# Tuning a helical minibinder against a PadR family regulator

The starting design is a 93-residue helical minibinder, modelled with its second and third helices lying against the target, a PadR family transcriptional regulator from Bacillota.

Starting design: HAEELRKTLKELREFLKEFDGVDDEDMPDFIDEVLSVIVEFLRVVNAVEDEAEENGLEEIEPEDARLIRQNQAVIAELFQKIDARFEEIRRAQ

Target: MKKKDRFSEPSLFVLISLAEKNCHGYAIMEDIEKNYNIKLGAGTLYGAITRLEKAGFIQVLESNDRKKPYKLTDAGREYLSNQIKEIQEITALGAKRLGLI

The predicted pose of the binder on its target:
């Protein structure tokens, strides 16, 4: 369970935000709250960013500015796609067993 | 790595000093600058830990450990201020 859940819900939300466009941390926090109605604290955000960067799924873009934007890497995009497919399969099975489809 | 940790510590302390004087319209950029330095701090921490592991050390250098703790203390205070200010900005929107 723990290894399969190495990337928490905040990490998944960060990947989804960056799948739309490159953006800074504040914009990621704002996007997540707007779309999911959850408060993502700064500590939780930077923890997710650090884990995703170490895994090679996001990248800090070089900038002369002290604030730096982040981008989704090709590896991160592939990982996100696989996660979305798995979630779709899980929800499809659940919906079938509840008689919703 | 001590020089890098001293650099992030200095920058974080300056952010802490400046925080209360930052206007609402400038706060999103200010927060992003703070977060960028925090992420850089964590990269240095990862590098310190990786070097200790590669060299078979059970513990990191005492000076690095001290500087890490100092950075963490300032970061914790900044997180409290950032979270409070982010809530205010969100409510105003």

All structures and binding effects described here come from computation, not measurement.

Along binder helix 2, P28, I31 and D32 gather around target Y26, while I38 and L42 rest on target Y46. D29, E33 and S36 face the target's basic loop, R66 to K68. From helix 3, F79 and D83 meet the area around target A42, and F86 touches target Y26 and M29.

Each step mutates the parent sequence, meaning the best design so far. Residues belong to the binder unless marked as the target's.

## Step 1: E87Q and I89W

Should E87Q with I89W be avoided?

Result: Yes, predicted binding drops, and the parent sequence stays. In helix 3, E87 forms a salt bridge with target K39, and I89 grazes target Y26. The mutant cannot be placed reliably on the target, so either the lost charge or the added bulk could be responsible.

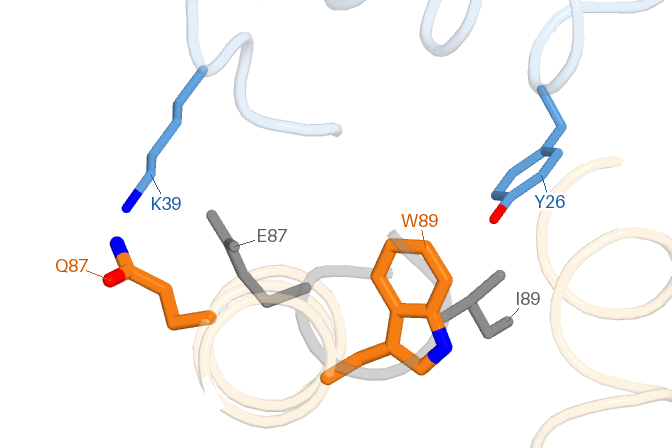
E87Q and I89W beside target Y26 and K39, with old side chains in gray, new ones in orange and target residues in blue. These views use one predicted model apiece and draw its polar contacts as dashes; the text follows the consensus of the predictions, so the two can differ.

## Step 2: D32T and I38V

Which direction does affinity move with D32T and I38V?

Result: Downward, in the prediction, so neither is kept. D32 lies against target H24, Y26 and K67 and hydrogen-bonds to the backbone of target G25 and Y26, while I38 touches target Y46. Branched threonine may fail to reproduce those bonds, but the mutant's pose is uncertain and the mutations cannot be separated.

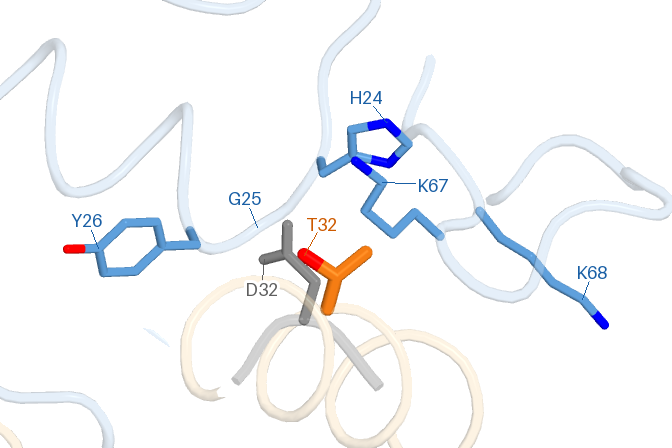
D32T among target H24, G25, Y26, K67 and K68.

## Step 3: R43K and D83N

Is it true that R43K with D83N would leave binding unaffected?

Result: No, binding is predicted to drop, and the pair is discarded. R43 in helix 2 forms a salt bridge with target E53, and D83 in helix 3 hydrogen-bonds to the backbone of target A42. No dependable complex emerges despite these conservative swaps, suggesting that at least one site is particular about geometry or charge.

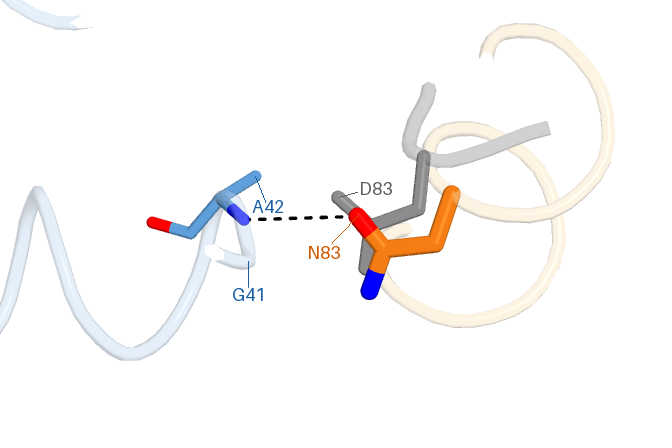
D83N near target G41 and A42.

## Step 4: S36Q

Is S36Q expected to increase affinity for the target?

Result: No; a decrease is expected, and serine stays. S36 hydrogen-bonds to the backbone of target K68. Glutamine may be too long for a spot so close to the loop, though there is no trustworthy pose to confirm this.

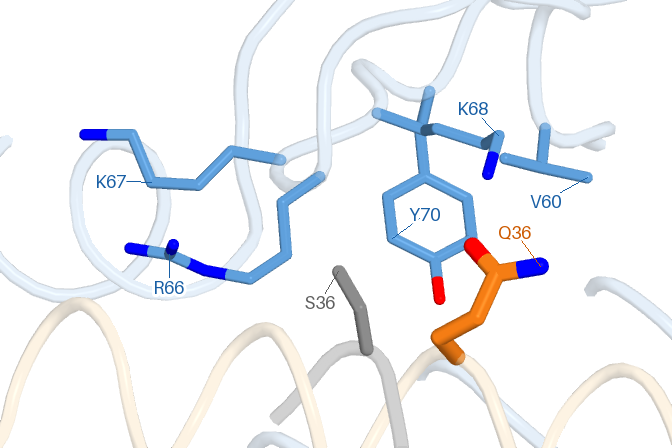
S36Q with target V60, R66, K67, K68 and Y70.

## Step 5: D29A

Is D29A an upgrade over the parent sequence?

Result: No, it is a predicted downgrade and is set aside. Alanine cannot make the salt bridge that D29 forms with target K67, and the binder's placement becomes uncertain. An acid here probably helps hold helix 2 against the basic loop.

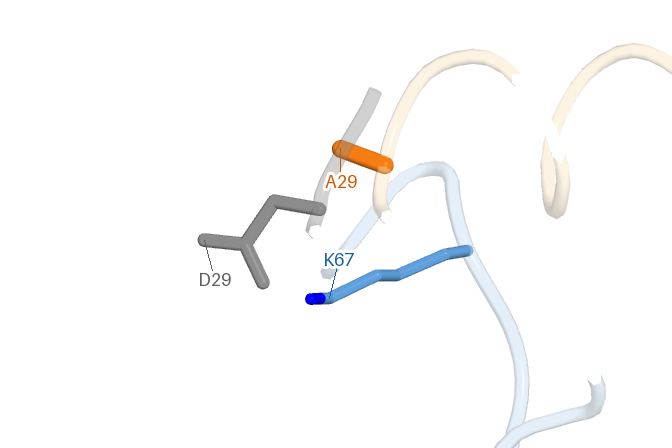
D29A opposite target K67.

## Step 6: E11A and S36G

Should E11A with S36G be avoided?

Result: Not necessarily; the pair is computed to be neutral, and the parent sequence stands. Position 11, in helix 1, has no lasting target contact either way. G36 gives up the hydrogen bond to target K68, and some contacts elsewhere lapse, including E87's salt bridge with target K39. The contacts do not explain why this costs so little.

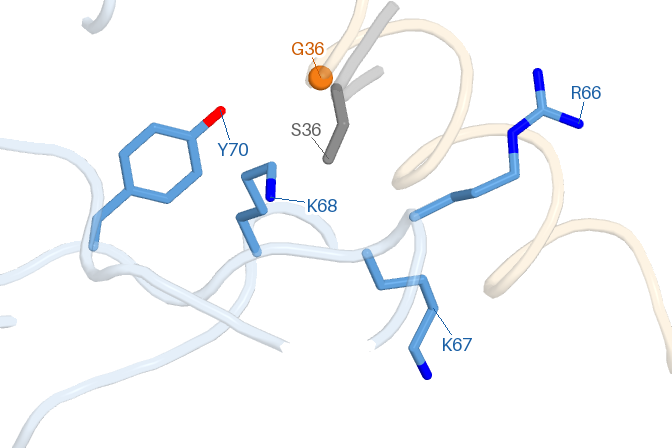
S36G beside target R66, K67, K68 and Y70.

## Step 7: P28V and D29W

Which way does affinity move with P28V and D29W?

Result: Predicted affinity moves downward, and both are dropped. P28 normally rests on target Y26, and D29 pairs with target K67. The mutant has no reliable pose. Losing the acid may be explanation enough, as in step 5, so valine's own effect is unknown.

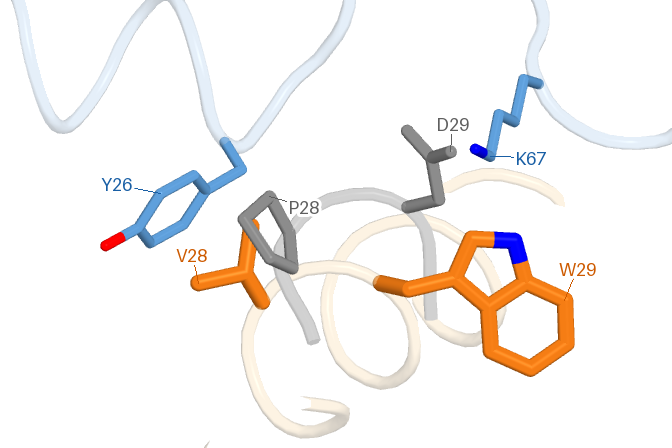
P28V and D29W near target Y26 and K67.

## Step 8: I38A

Is it true that I38A would leave binding unaffected?

Result: No, predicted binding rises greatly, and this becomes the parent sequence. Like isoleucine, A38 touches target Y46, but its backbone now also hydrogen-bonds to that tyrosine. V39 joins in against the same residue, and S36 gains a bond to the backbone of target R66, although E87 loses its salt bridge. The smaller side chain probably lets helix 2 settle closer to the target.

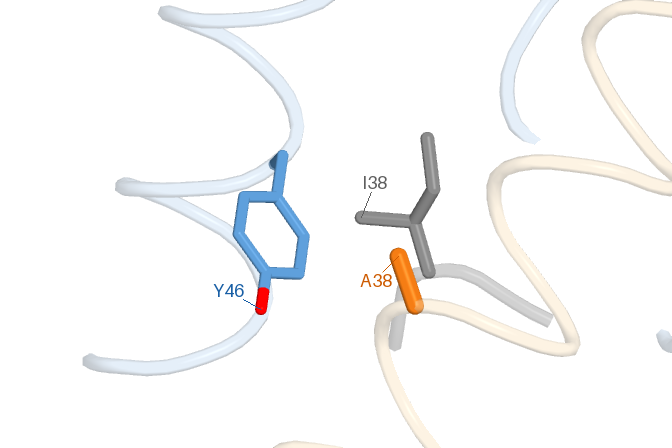
I38A next to target Y46.

## Step 9: S36Q

With A38 in place, is S36Q expected to increase affinity?

Result: No; a large decrease is expected, so serine remains. Its hydrogen bonds to the backbone of target R66 and K68 vanish, and Q36 only brushes those residues and target V60 and Y70. Glutamine fares poorly in both backgrounds, suggesting that this position needs a small residue.

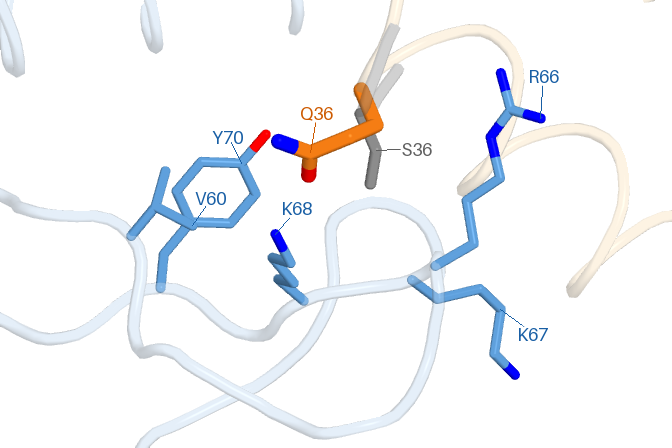
S36Q facing target V60, R66, K67, K68 and Y70.

## Step 10: D83H

Is D83H an upgrade over the parent sequence?

Result: No, it is modelled as a downgrade and is not kept. D83 sits against target G41 and bonds to the backbone of target A42, whereas histidine makes no consistent contact. A compact carboxylate is well suited to the exposed backbone NH groups at the start of a helix, which may be what this site rewards.

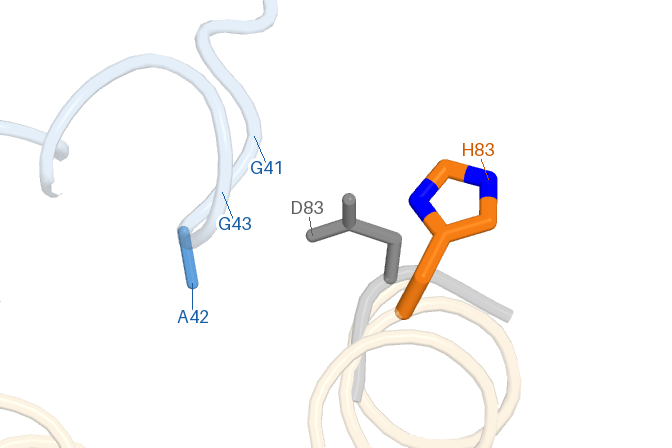
D83H by target G41, A42 and G43.

## Step 11: D32N and F86L

Should D32N with F86L be avoided?

Result: Not necessarily; predicted binding is about the same, and the parent sequence is retained. N32 preserves aspartate's contacts, including the bonds to the backbone of target G25 and Y26, so shape and hydrogen bonding may matter more here than charge. Position 86 trades target Y26 for target M29. Meanwhile E87 regains its salt bridge with target K39, and R90 stops leaning on that lysine.

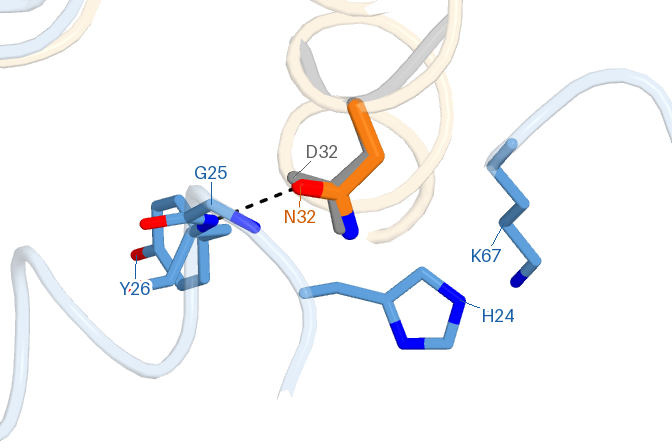
D32N with target H24, G25, Y26 and K67.

## Step 12: I31F

Which direction does affinity move with I31F?

Result: Sharply upward, by prediction, and F31 enters the parent sequence. I31 only skims target Y26, but phenylalanine reaches from helix 2 to target Y26, M29, A42 and L45. The ring appears to fill a hydrophobic pocket that isoleucine leaves mostly empty. L35 also gains contact with target Y70 and D83 nestles against target A42, while S36 loses its bond to target R66.

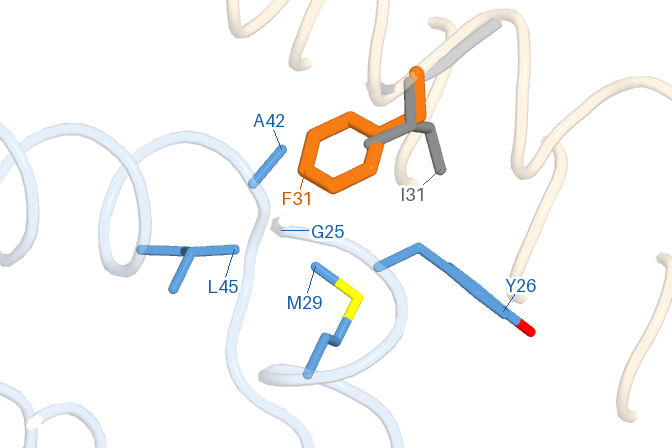
I31F among target G25, Y26, M29, A42 and L45.

## Step 13: F31W

Is it true that F31W would leave binding unaffected?

Result: No, computed binding drops, so F31 stays. Tryptophan touches the same residues and adds target G25. More contact need not mean a better fit: the pocket seems to suit phenylalanine, with isoleucine too small and tryptophan too bulky.

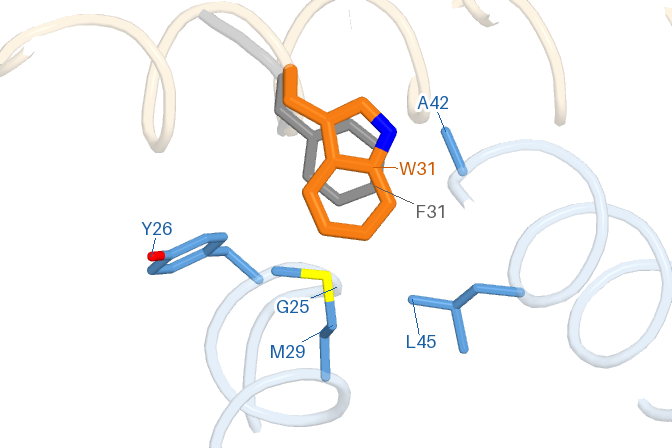
F31W among target G25, Y26, M29, A42 and L45.

## Step 14: R90V

Is R90V expected to increase affinity?

Result: No; essentially no change is expected, and it is not adopted. Near the end of helix 3, R90 touches target K39, placing like charges close together. Valine removes the repulsion along with most of the contact, and these effects may cancel.

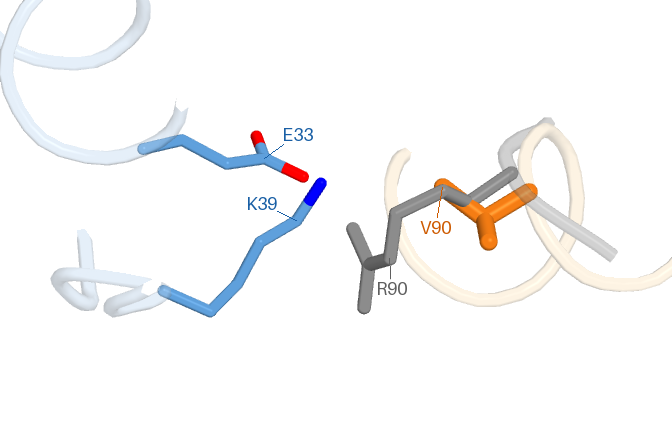
R90V near target E33 and K39.

## Step 15: A38R and F79K

Is A38R with F79K an upgrade over the parent sequence?

Result: No, it is a severe predicted downgrade and is rejected. A38 and F79 both engage target Y46, and F79 also covers target A42 and G43. Neither replacement holds a contact, and R43 no longer presses against target E53. Long, charged side chains probably suit this snug, uncharged patch poorly, though each one's share of the loss is unknown.

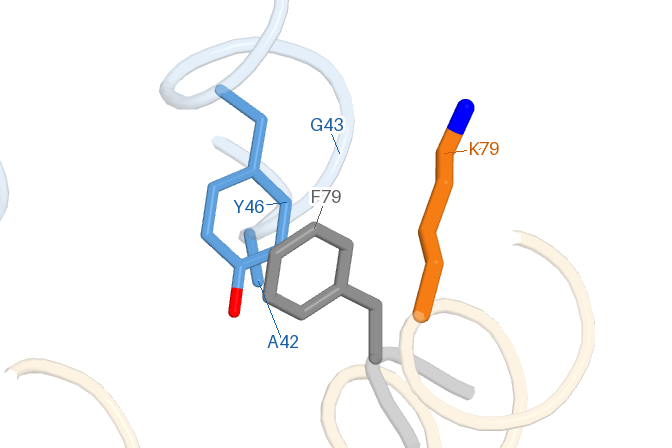
F79K beside target A42, G43 and Y46.

## Step 16: S36A and L42Q

Should S36A with L42Q be avoided?

Result: No, the pair boosts predicted binding, and both join the parent sequence. A36 rests against target K68 in place of serine's hydrogen bond, Q42 keeps leucine's contact with target T50, and binder E33 gains contact with target K67. Small size may matter more than a hydroxyl at position 36, but neither helix 2 mutation can be credited alone.

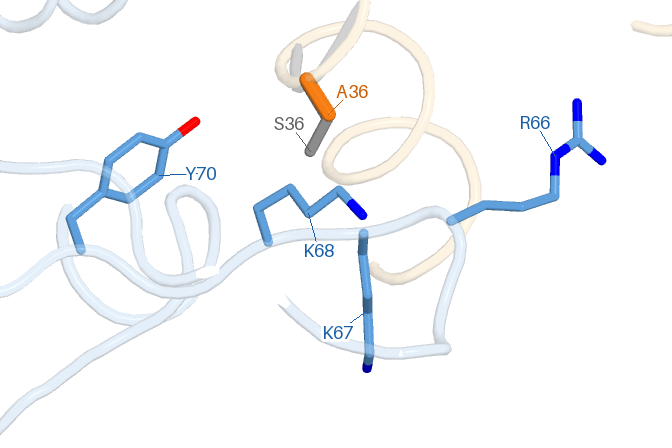
S36A with target R66, K67, K68 and Y70.

## Step 17: E33F

Which way does affinity move with E33F?

Result: Nowhere; the prediction stays about level, and E33 is retained. Phenylalanine loses the salt bridge with target R66 but still lies along target R66 and K67. Packing a ring against these long, basic side chains may make up the difference.

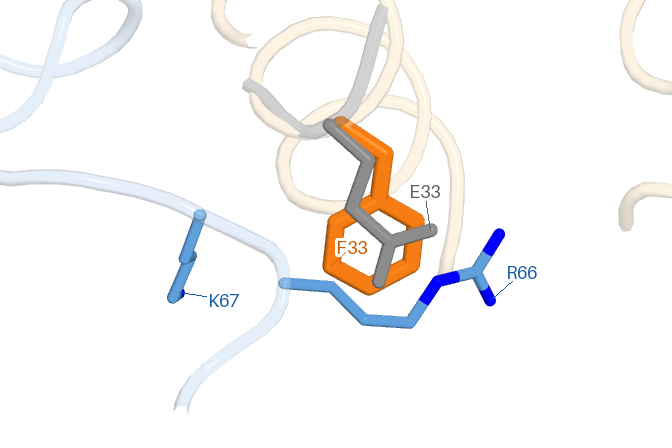
E33F alongside target R66 and K67.

## Step 18: E33D and F79D

Is it true that E33D with F79D would leave binding unaffected?

Result: No, modelled binding falls steeply, and neither is kept. The shorter D33 scarcely reaches target R66, losing the salt bridge. D79 bonds to the backbone of target A42 but gives up phenylalanine's packing, and A38 loses its hydrogen bond to target Y46. New contacts from F31 to target G25 and from L35 to target I49 do not compensate. Since step 17 tolerates losing the salt bridge, F79D is the likelier cause, though it is not tested alone.

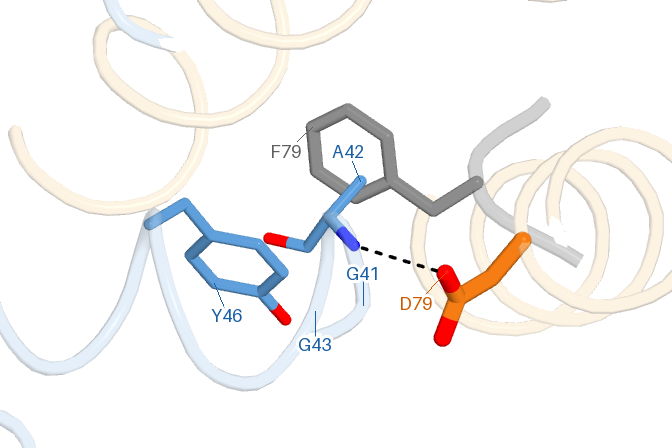
F79D near target G41, A42, G43 and Y46.

## The final design

The best design is the parent sequence established in step 16. It carries I31F, S36A, I38A and L42Q, and is predicted to bind far better than the starting design, with a confidently modelled interface.

Final sequence: HAEELRKTLKELREFLKEFDGVDDEDMPDFFDEVLAVAVEFQRVVNAVEDEAEENGLEEIEPEDARLIRQNQAVIAELFQKIDARFEEIRRAQ

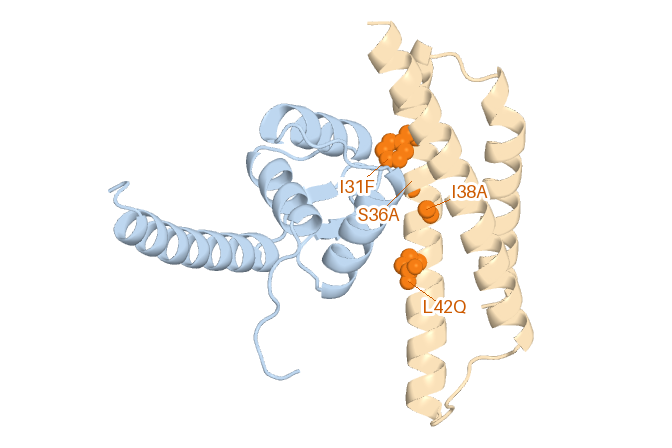
The final complex, with the target in pale blue, the binder in pale orange and the side chains changed by I31F, S36A, I38A and L42Q as orange spheres.

## What this target wants from a binder

Above all, the predictions favor a well-sized fit along helix 2: phenylalanine at 31 for the pocket beside target Y26, alanine at 38 against target Y46, and a small residue at 36 next to target K68. They also appear to favor phenylalanine at 79, although that evidence comes from paired mutations.

Around this core, they favor aspartate at 29 to pair with target K67, aspartate at 83 for the backbone of target A42, and aspartate or asparagine at 32 for the backbone of target G25 and Y26. Positions 33, 42, 86 and 90 allow some variety.

The predictions argue against glutamine at 36, tryptophan at 31, histidine at 83 and removing the acid at 29. Charged side chains at 38 or 79, beside target Y46, are probably best avoided too.